Biochemist: The target is SpoVG, a putative bacterial septation protein. Our nanobody is modelled against one face of a helix and a neighbouring strand. Numbering runs sequentially along each chain, not by an antibody scheme.

Target: MEITDVRVRKLTNTGKMRALVSVTLDDAFVVHDIKVIEGEKGLFIAMPSRKASDGIFRDIAHPINTETRNIMQKLILDSYIKSLDEPDDVVTSSKEAEKVEVLV

Starting nanobody: EVQLVESGGGTVQPGGSLRLSCEVSGTDSGLLSMGWDRQAPGKQRELVATIYFSGDKKYADSVKGRFAISRDKDKNTVYLEMNNLKPEDTAVYYCDVRYYGFGGWNLGRSWGQGTQVTVSS

Co-folded model of the target and the binder:
């Protein structure tokens, strides 16, 4: 399984939610509503979730092993910090899979 | 606990070249970006170049085409090749790394001690 695109939309001048993120897997499947949230101990990544009948929020999509979780988190945070270094536009990294650097 | 070891600064004449390096240790969770800031006397610190975890690179407009950033992932080391140096490049250059801490809860940023680059005739 390969993360082939990460799209970040920064949320400026708002509360704790800093960005909304979409992640594309294998150029074939996308997960929306991933959130970058500023908590009291720093930033964290929240997967899309919904409130279950027992009142508990559960993720509707999430990595199921530590290796996948760590890579996903790194790529999401990397894309978020790139967005902080750029103007307020959506940032995407889909070009990495296409050897973007080959232009003269 | 992140430790940064910078080297490669010095004095050169206009048109000369220098190569800065910065070796990073002490990150348990991992590096996201590595790069260089600089601060000239009486000026604000500015970003010079950054390489991201993805391999993407960003340069300040004033150095684009003259400076090249690269890294060695095996050694956690970032390099800045500085060519066609000009007097306005005179500054203290700081290694600038961003990383995430234990469990990814802390997005951290650390700067090195700085290395002086002086371009003068």
């Amino acid at each position: 399984m390969e993360i082939t695109d990460v799209r970040v939309r920064k949320l400026t001048n708002t509360g704790k939610m800093r960005a909304l993120v979409s992640v594309t897997l294998d150029d074939a499947f996308v997960v929306h509503d991933i959130k970058v949230i500023e908590g009291e101990k720093g930033l964290f990544i929240a997967m899309p979730s919904r409130k279950a009948s027992d009142g508990i929020f559960r993720d509707i999509a999430h990595p199921i092993n530590t290796e996948t979780r760590n890579i996903m988190q790194k790529l999401i945070l990397d894309s978020y910090i790139k967005s902080l270094d750029e103007p307020d536009d959506v940032v995407t990294s889909s070009k990495e899979a296409e050897k973007v650097e080959v232009l003269v | 606990e992140v430790q940064l070891v910078e080297s490669g600064g010095g004095t050169v004449q206009p048109g000369g070249s220098l190569r800065l390096s910065c070796e990073v240790s002490g990150t348990d969770s991992g590096l996201l970006s590595m790069g260089w800031d600089r601060q000239a006397p009486g000026k604000q610190r500015e970003l010079v170049a950054t390489i991201y975890f993805s391999g993407d690179k960003k340069y300040a407009d004033s150095v684009k085409g003259r400076f090249a950033i690269s890294r060695d992932k095996d050694k956690n080391t970032v390099y800045l090749e500085m060519n066609n140096l000009k007097p306005e490049d005179t500054a203290v250059y700081y290694c600038d790394v961003r990383y995430y801490g234990f469990g990814g809860w802390n997005l951290g940023r650390s700067w090195g001690q700085g290395t002086q680059v002086t371009v003068s005739s």

Structural biologist: All structures and binding effects here are computed, and would need testing by experiment. The target helix offers hydrophobic L75, L77 and I81 among charged K74, D78, K82 and D85, while the strand carries L43 and F44. Changes are always in the nanobody, and the residues they touch are the target's.

Biochemist: Trial 1 combines S33L, D56K and L107Y. S33 grazes target I81, D56 forms a salt bridge with K82, and L107 rests against L43 and I81. What happens?

Structural biologist: The variant is predicted to bind more weakly, with no reliable pose. D56K may set up repulsion with K82, but its effect isn't isolated.

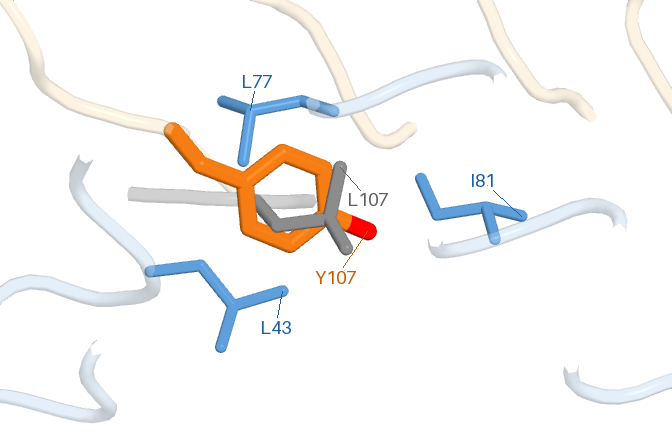
L107Y near target L43, L77 and I81, with the old side chain gray, the new one orange and target residues blue. Dashes in these pictures mark polar contacts in a single prediction; the discussion ignores those that don't recur across predictions.

Biochemist: Trial 2 is Y52Q, in CDR2. The tyrosine lies against target I81, K82 and D85, and hydrogen-bonds to D85.

Structural biologist: That is expected to reduce affinity. The new contacts are uncertain, but glutamine probably cannot replace the ring's broad packing surface.

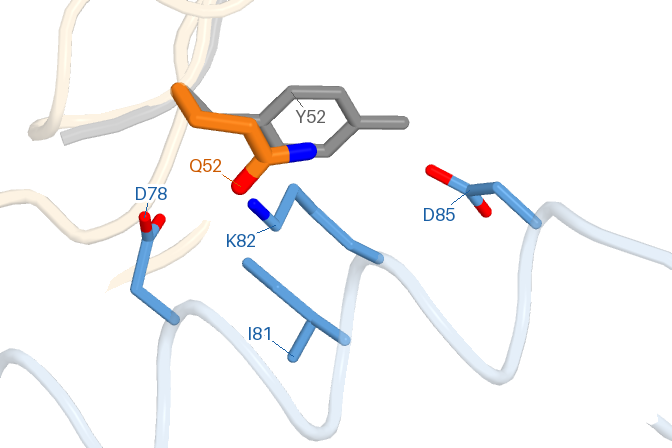
Y52Q, overlaid on the earlier pose, beside target I81, K82 and D85.

Biochemist: Trial 3 makes S29F, F53Y and G104V. S29 brushes target K74, and G104 brushes L43, Q73 and L77. F53 sits against K74, L75 and D78, with a backbone hydrogen bond to D78.

Structural biologist: It is predicted to bind more weakly, so we keep the starting design. No clear pose emerges. All three side chains grow, so crowding is possible.

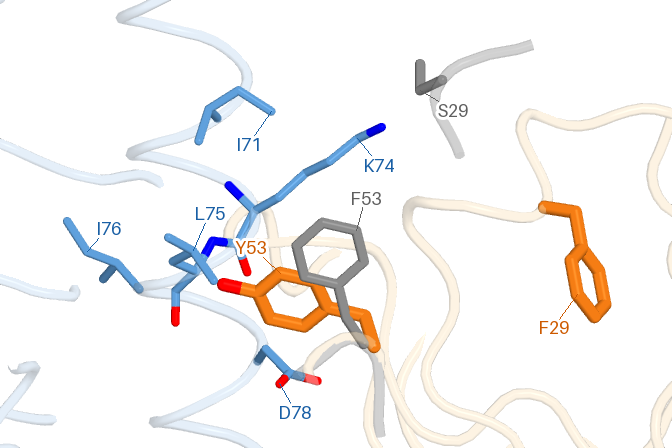
F53Y and S29F, overlaid on the earlier pose, near target K74, L75 and D78.

Biochemist: Trial 4 is W105R, in CDR3. The tryptophan touches target F44, and its backbone hydrogen-bonds to that of L43.

Structural biologist: This change is expected to enhance affinity, and the variant becomes the working design. R105 makes no consistent target contact here, so the contacts don't explain the gain.

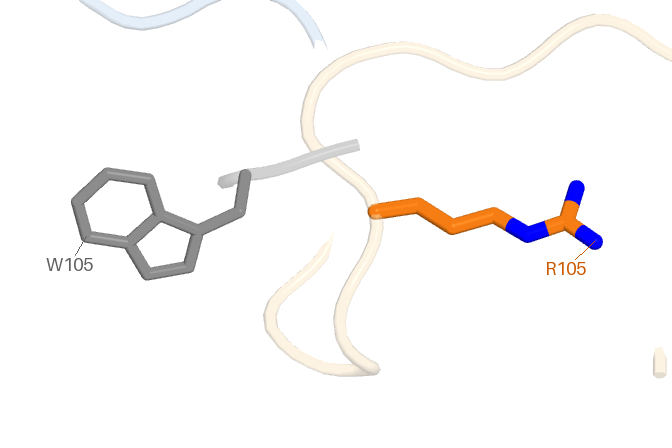
W105R, with the old binder overlaid on the new pose and no target residue close enough to draw.

Biochemist: Trial 5 tries S29T, F53L and F102L. S29 now has a backbone hydrogen bond to target K74, F53 still meets K74, L75 and D78, and F102 touches N70.

Structural biologist: Together they are expected to reduce affinity. The binder cannot be placed reliably, though losing two aromatic rings may cost packing.

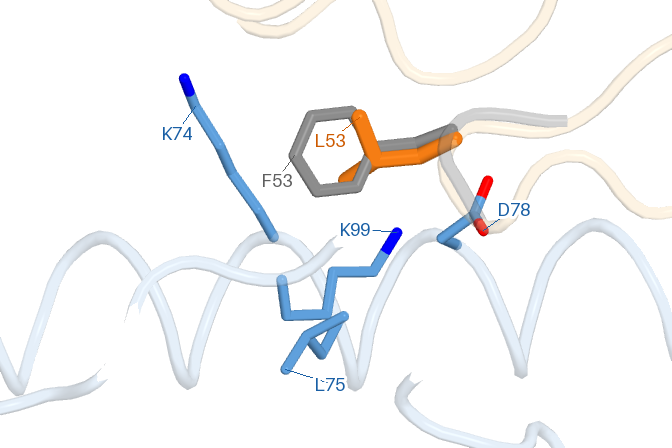
F53L, overlaid on the earlier pose, beside target K74, L75 and D78.

Biochemist: What about trial 6, with S33T, F53Y and R98N? S33 grazes target I81, F53 sits as before, and R98 lies against I81 and forms a salt bridge with D85.

Structural biologist: The variant is predicted to bind much more weakly, without a dependable pose. Asparagine may be too short to cover I81, but any of the three could be responsible.

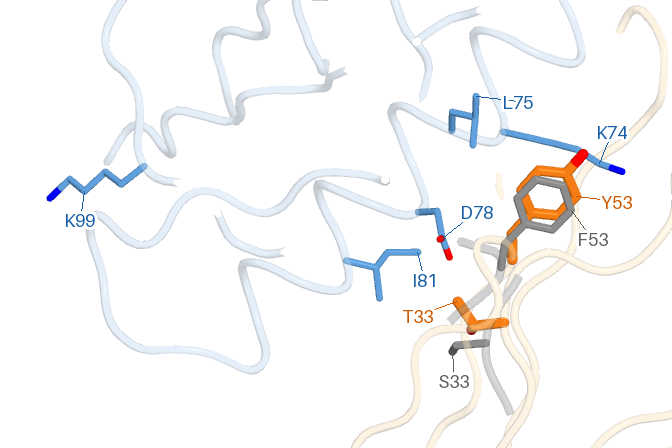
F53Y and S33T near target K74, L75, D78 and I81.

Biochemist: Trial 7 is R98Y alone, replacing that same CDR3 partner of target I81 and D85.

Structural biologist: It is expected to reduce affinity sharply. The pose is unresolved, but tyrosine cannot keep the salt bridge, and in this setting apparently nothing compensates.

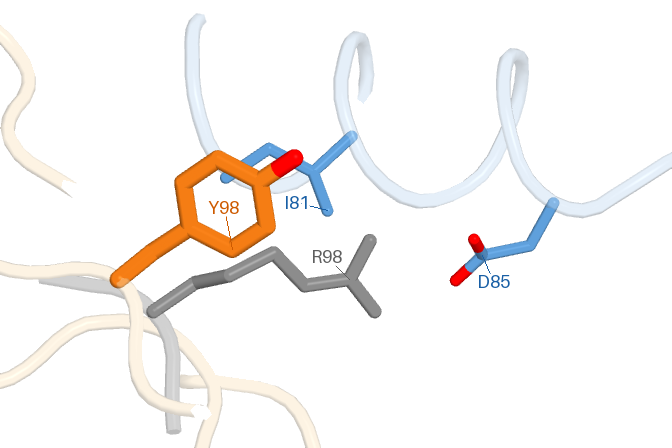
R98Y beside target I81 and D85.

Biochemist: Trial 8 combines L31I, R98Y and Y100F. L31 has no stable target contact, R98 meets I81 and D85, and Y100 rests on L77.

Structural biologist: This one is predicted to bind much more tightly, and all three changes enter the working design. I31 still has no stable contact, Y98 lies against target I81, and F100 spans Q73, K74 and L77. The pose shifts: binder L32 trades I81 for D78, S54 gains a hydrogen bond to K82, and G104 gains a backbone hydrogen bond to Q73. Since R98Y fared badly alone, its effect seems to depend on its companions. Perhaps removing the hydroxyl at position 100 permits a fit that suits Y98.

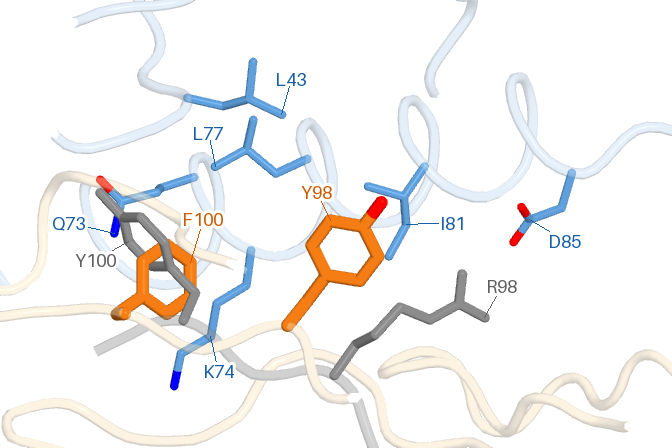
Y100F and R98Y near target Q73, K74, L77, I81 and D85.

Biochemist: Trial 9 is F53L by itself. The ring now touches target I71 as well as K74, L75 and D78.

Structural biologist: That variant is predicted to bind far more weakly, and finds no convincing pose. Leucine is hydrophobic too, so the ring's size and flatness probably matter.

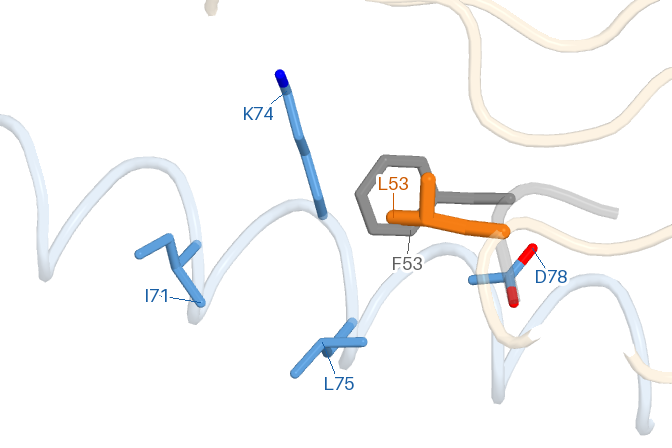
F53L beside target I71, K74, L75 and D78.

Biochemist: Trial 10 is N106D, in CDR3, where the asparagine leans on K41 in a target loop.

Structural biologist: The change is expected to reduce affinity greatly. D106 touches K41 and G42 but forms no salt bridge, and binder F53 loses target I71. Partly burying an unpaired charge may be the cost.

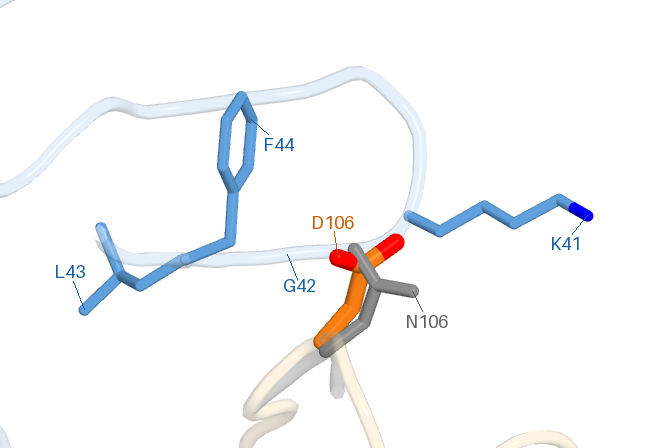
N106D near target K41, G42, L43 and F44.

Biochemist: And trial 11, G108L? This CDR3 glycine has no regular partner on the target.

Structural biologist: The nanobody is predicted to bind more tightly, so L108 joins the working design. It only skims target K41 and G42, while binder framework residue L47 gains contact with D85. Leucine may help indirectly by restricting the loop's flexibility.

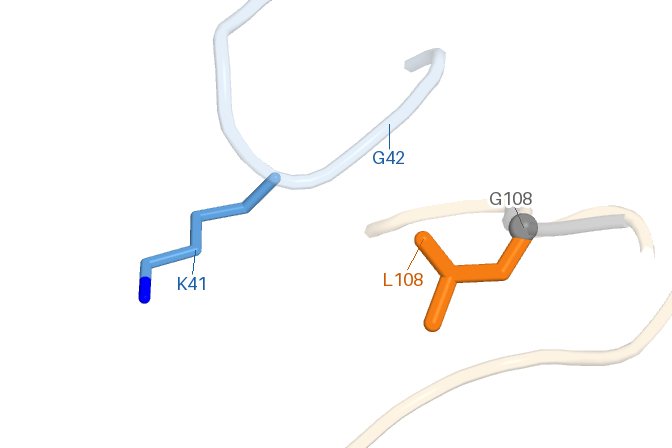
G108L beside target K41 and G42.

Biochemist: Trial 12 is F100Y, restoring the hydroxyl on the ring that covers target Q73, K74 and L77.

Structural biologist: With tyrosine, the design is predicted to bind much more weakly. Y100 touches the same residues, so the contacts don't explain it; the hydroxyl may lose water without gaining a partner. This does support a role for Y100F in trial 8.

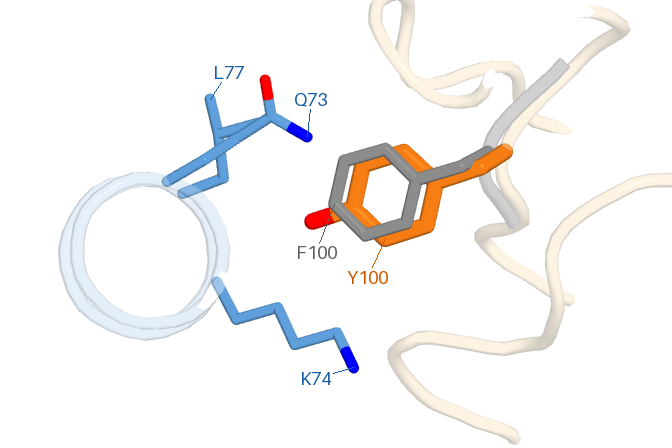
F100Y beside target Q73, K74 and L77.

Biochemist: Trial 13 is D56S, in CDR2. The aspartate forms a salt bridge with target K82.

Structural biologist: That is expected to reduce affinity substantially. No trustworthy pose results, and the likely cause is that neutral serine cannot preserve the charge pair.

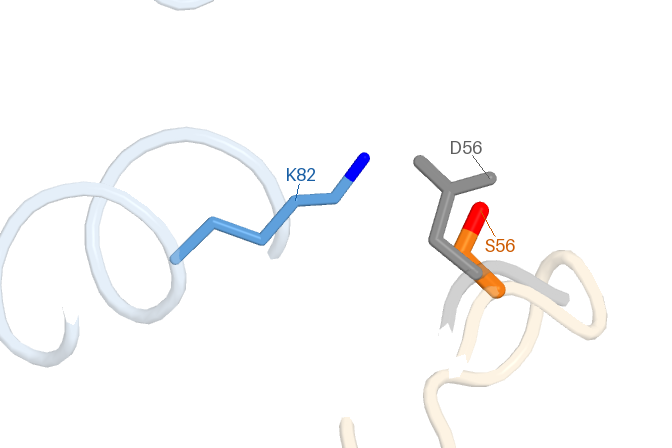
D56S, overlaid on the earlier pose, beside target K82.

Biochemist: Trial 14 brings S33A, L107R and L108A. S33 lightly touches target D78 and I81, and L108 skims K41 and G42. L107 nestles against L43 and L77, with a hydrogen bond between its backbone and that of L43.

Structural biologist: The combination is predicted to bind far more weakly, and its placement is uncertain. Arginine may suit that hydrophobic patch poorly, though the other changes could contribute.

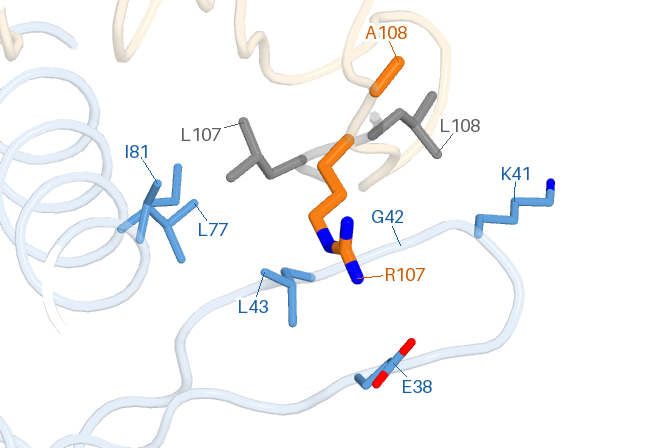
L107R and L108A near target K41, G42, L43 and L77.

Biochemist: Trial 15 makes L32H, F53E and F100T. L32, in CDR1, contacts target K74, L77 and D78; F53 meets K74, L75 and D78; and F100 covers Q73, K74 and L77.

Structural biologist: These are expected to reduce affinity markedly, with no settled pose. Three hydrophobic side chains turn polar, and E53 might repel target D78, but their effects can't be separated.

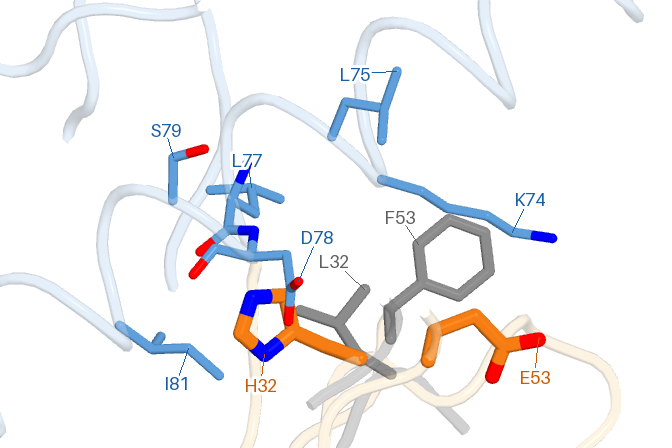
F53E and L32H, overlaid on the earlier pose, near target K74, L75, L77 and D78.

Biochemist: Trial 16 is L107D alone, at the leucine against target L43 and L77.

Structural biologist: It is predicted to bind much more weakly. There is no reliable pose to inspect, but a short, charged side chain is probably a poor partner for two leucines.

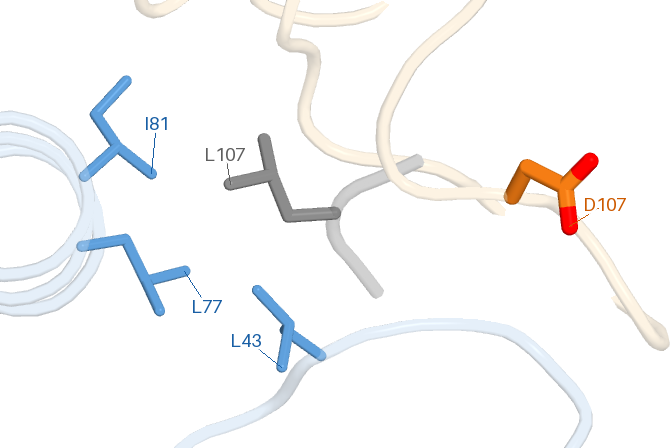
L107D, overlaid on the earlier pose, near target L43, L77 and I81.

Biochemist: Which design comes out best overall?

Structural biologist: The working design from trial 11, carrying L31I, R98Y, Y100F, W105R and G108L. It is predicted to bind much more tightly than the start, and its interface is modelled with confidence.

Final nanobody: EVQLVESGGGTVQPGGSLRLSCEVSGTDSGILSMGWDRQAPGKQRELVATIYFSGDKKYADSVKGRFAISRDKDKNTVYLEMNNLKPEDTAVYYCDVYYFGFGGRNLLRSWGQGTQVTVSS

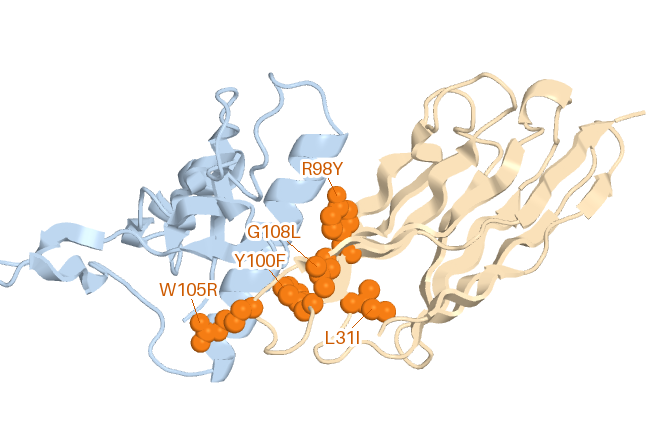
The whole final complex, with the target pale blue, the binder pale orange and side chains that differ from the start as orange spheres.

Biochemist: So what does this target want from a binder?

Structural biologist: The predictions favor hydrophobic cover along the target helix from Q73 to I81, supplied by binder L32, F53, Y98 and F100, with L107 bridging target L43 and L77. Phenylalanine is preferred over leucine at 53 and over tyrosine at 100. Polar contacts flank that patch: binder Y52 hydrogen-bonds to target D85 and S54 to D78 and K82, while acidic D56 pairs with K82 and basic K58 with E86.

Binder R105 and L108 are favored for less clear reasons, with R105 ending up against the like-charged target R69. The predictions argue against losing the ring at binder position 52 or the charge at 56, putting aspartate at 106 or 107, and introducing Y98 without its accompanying changes.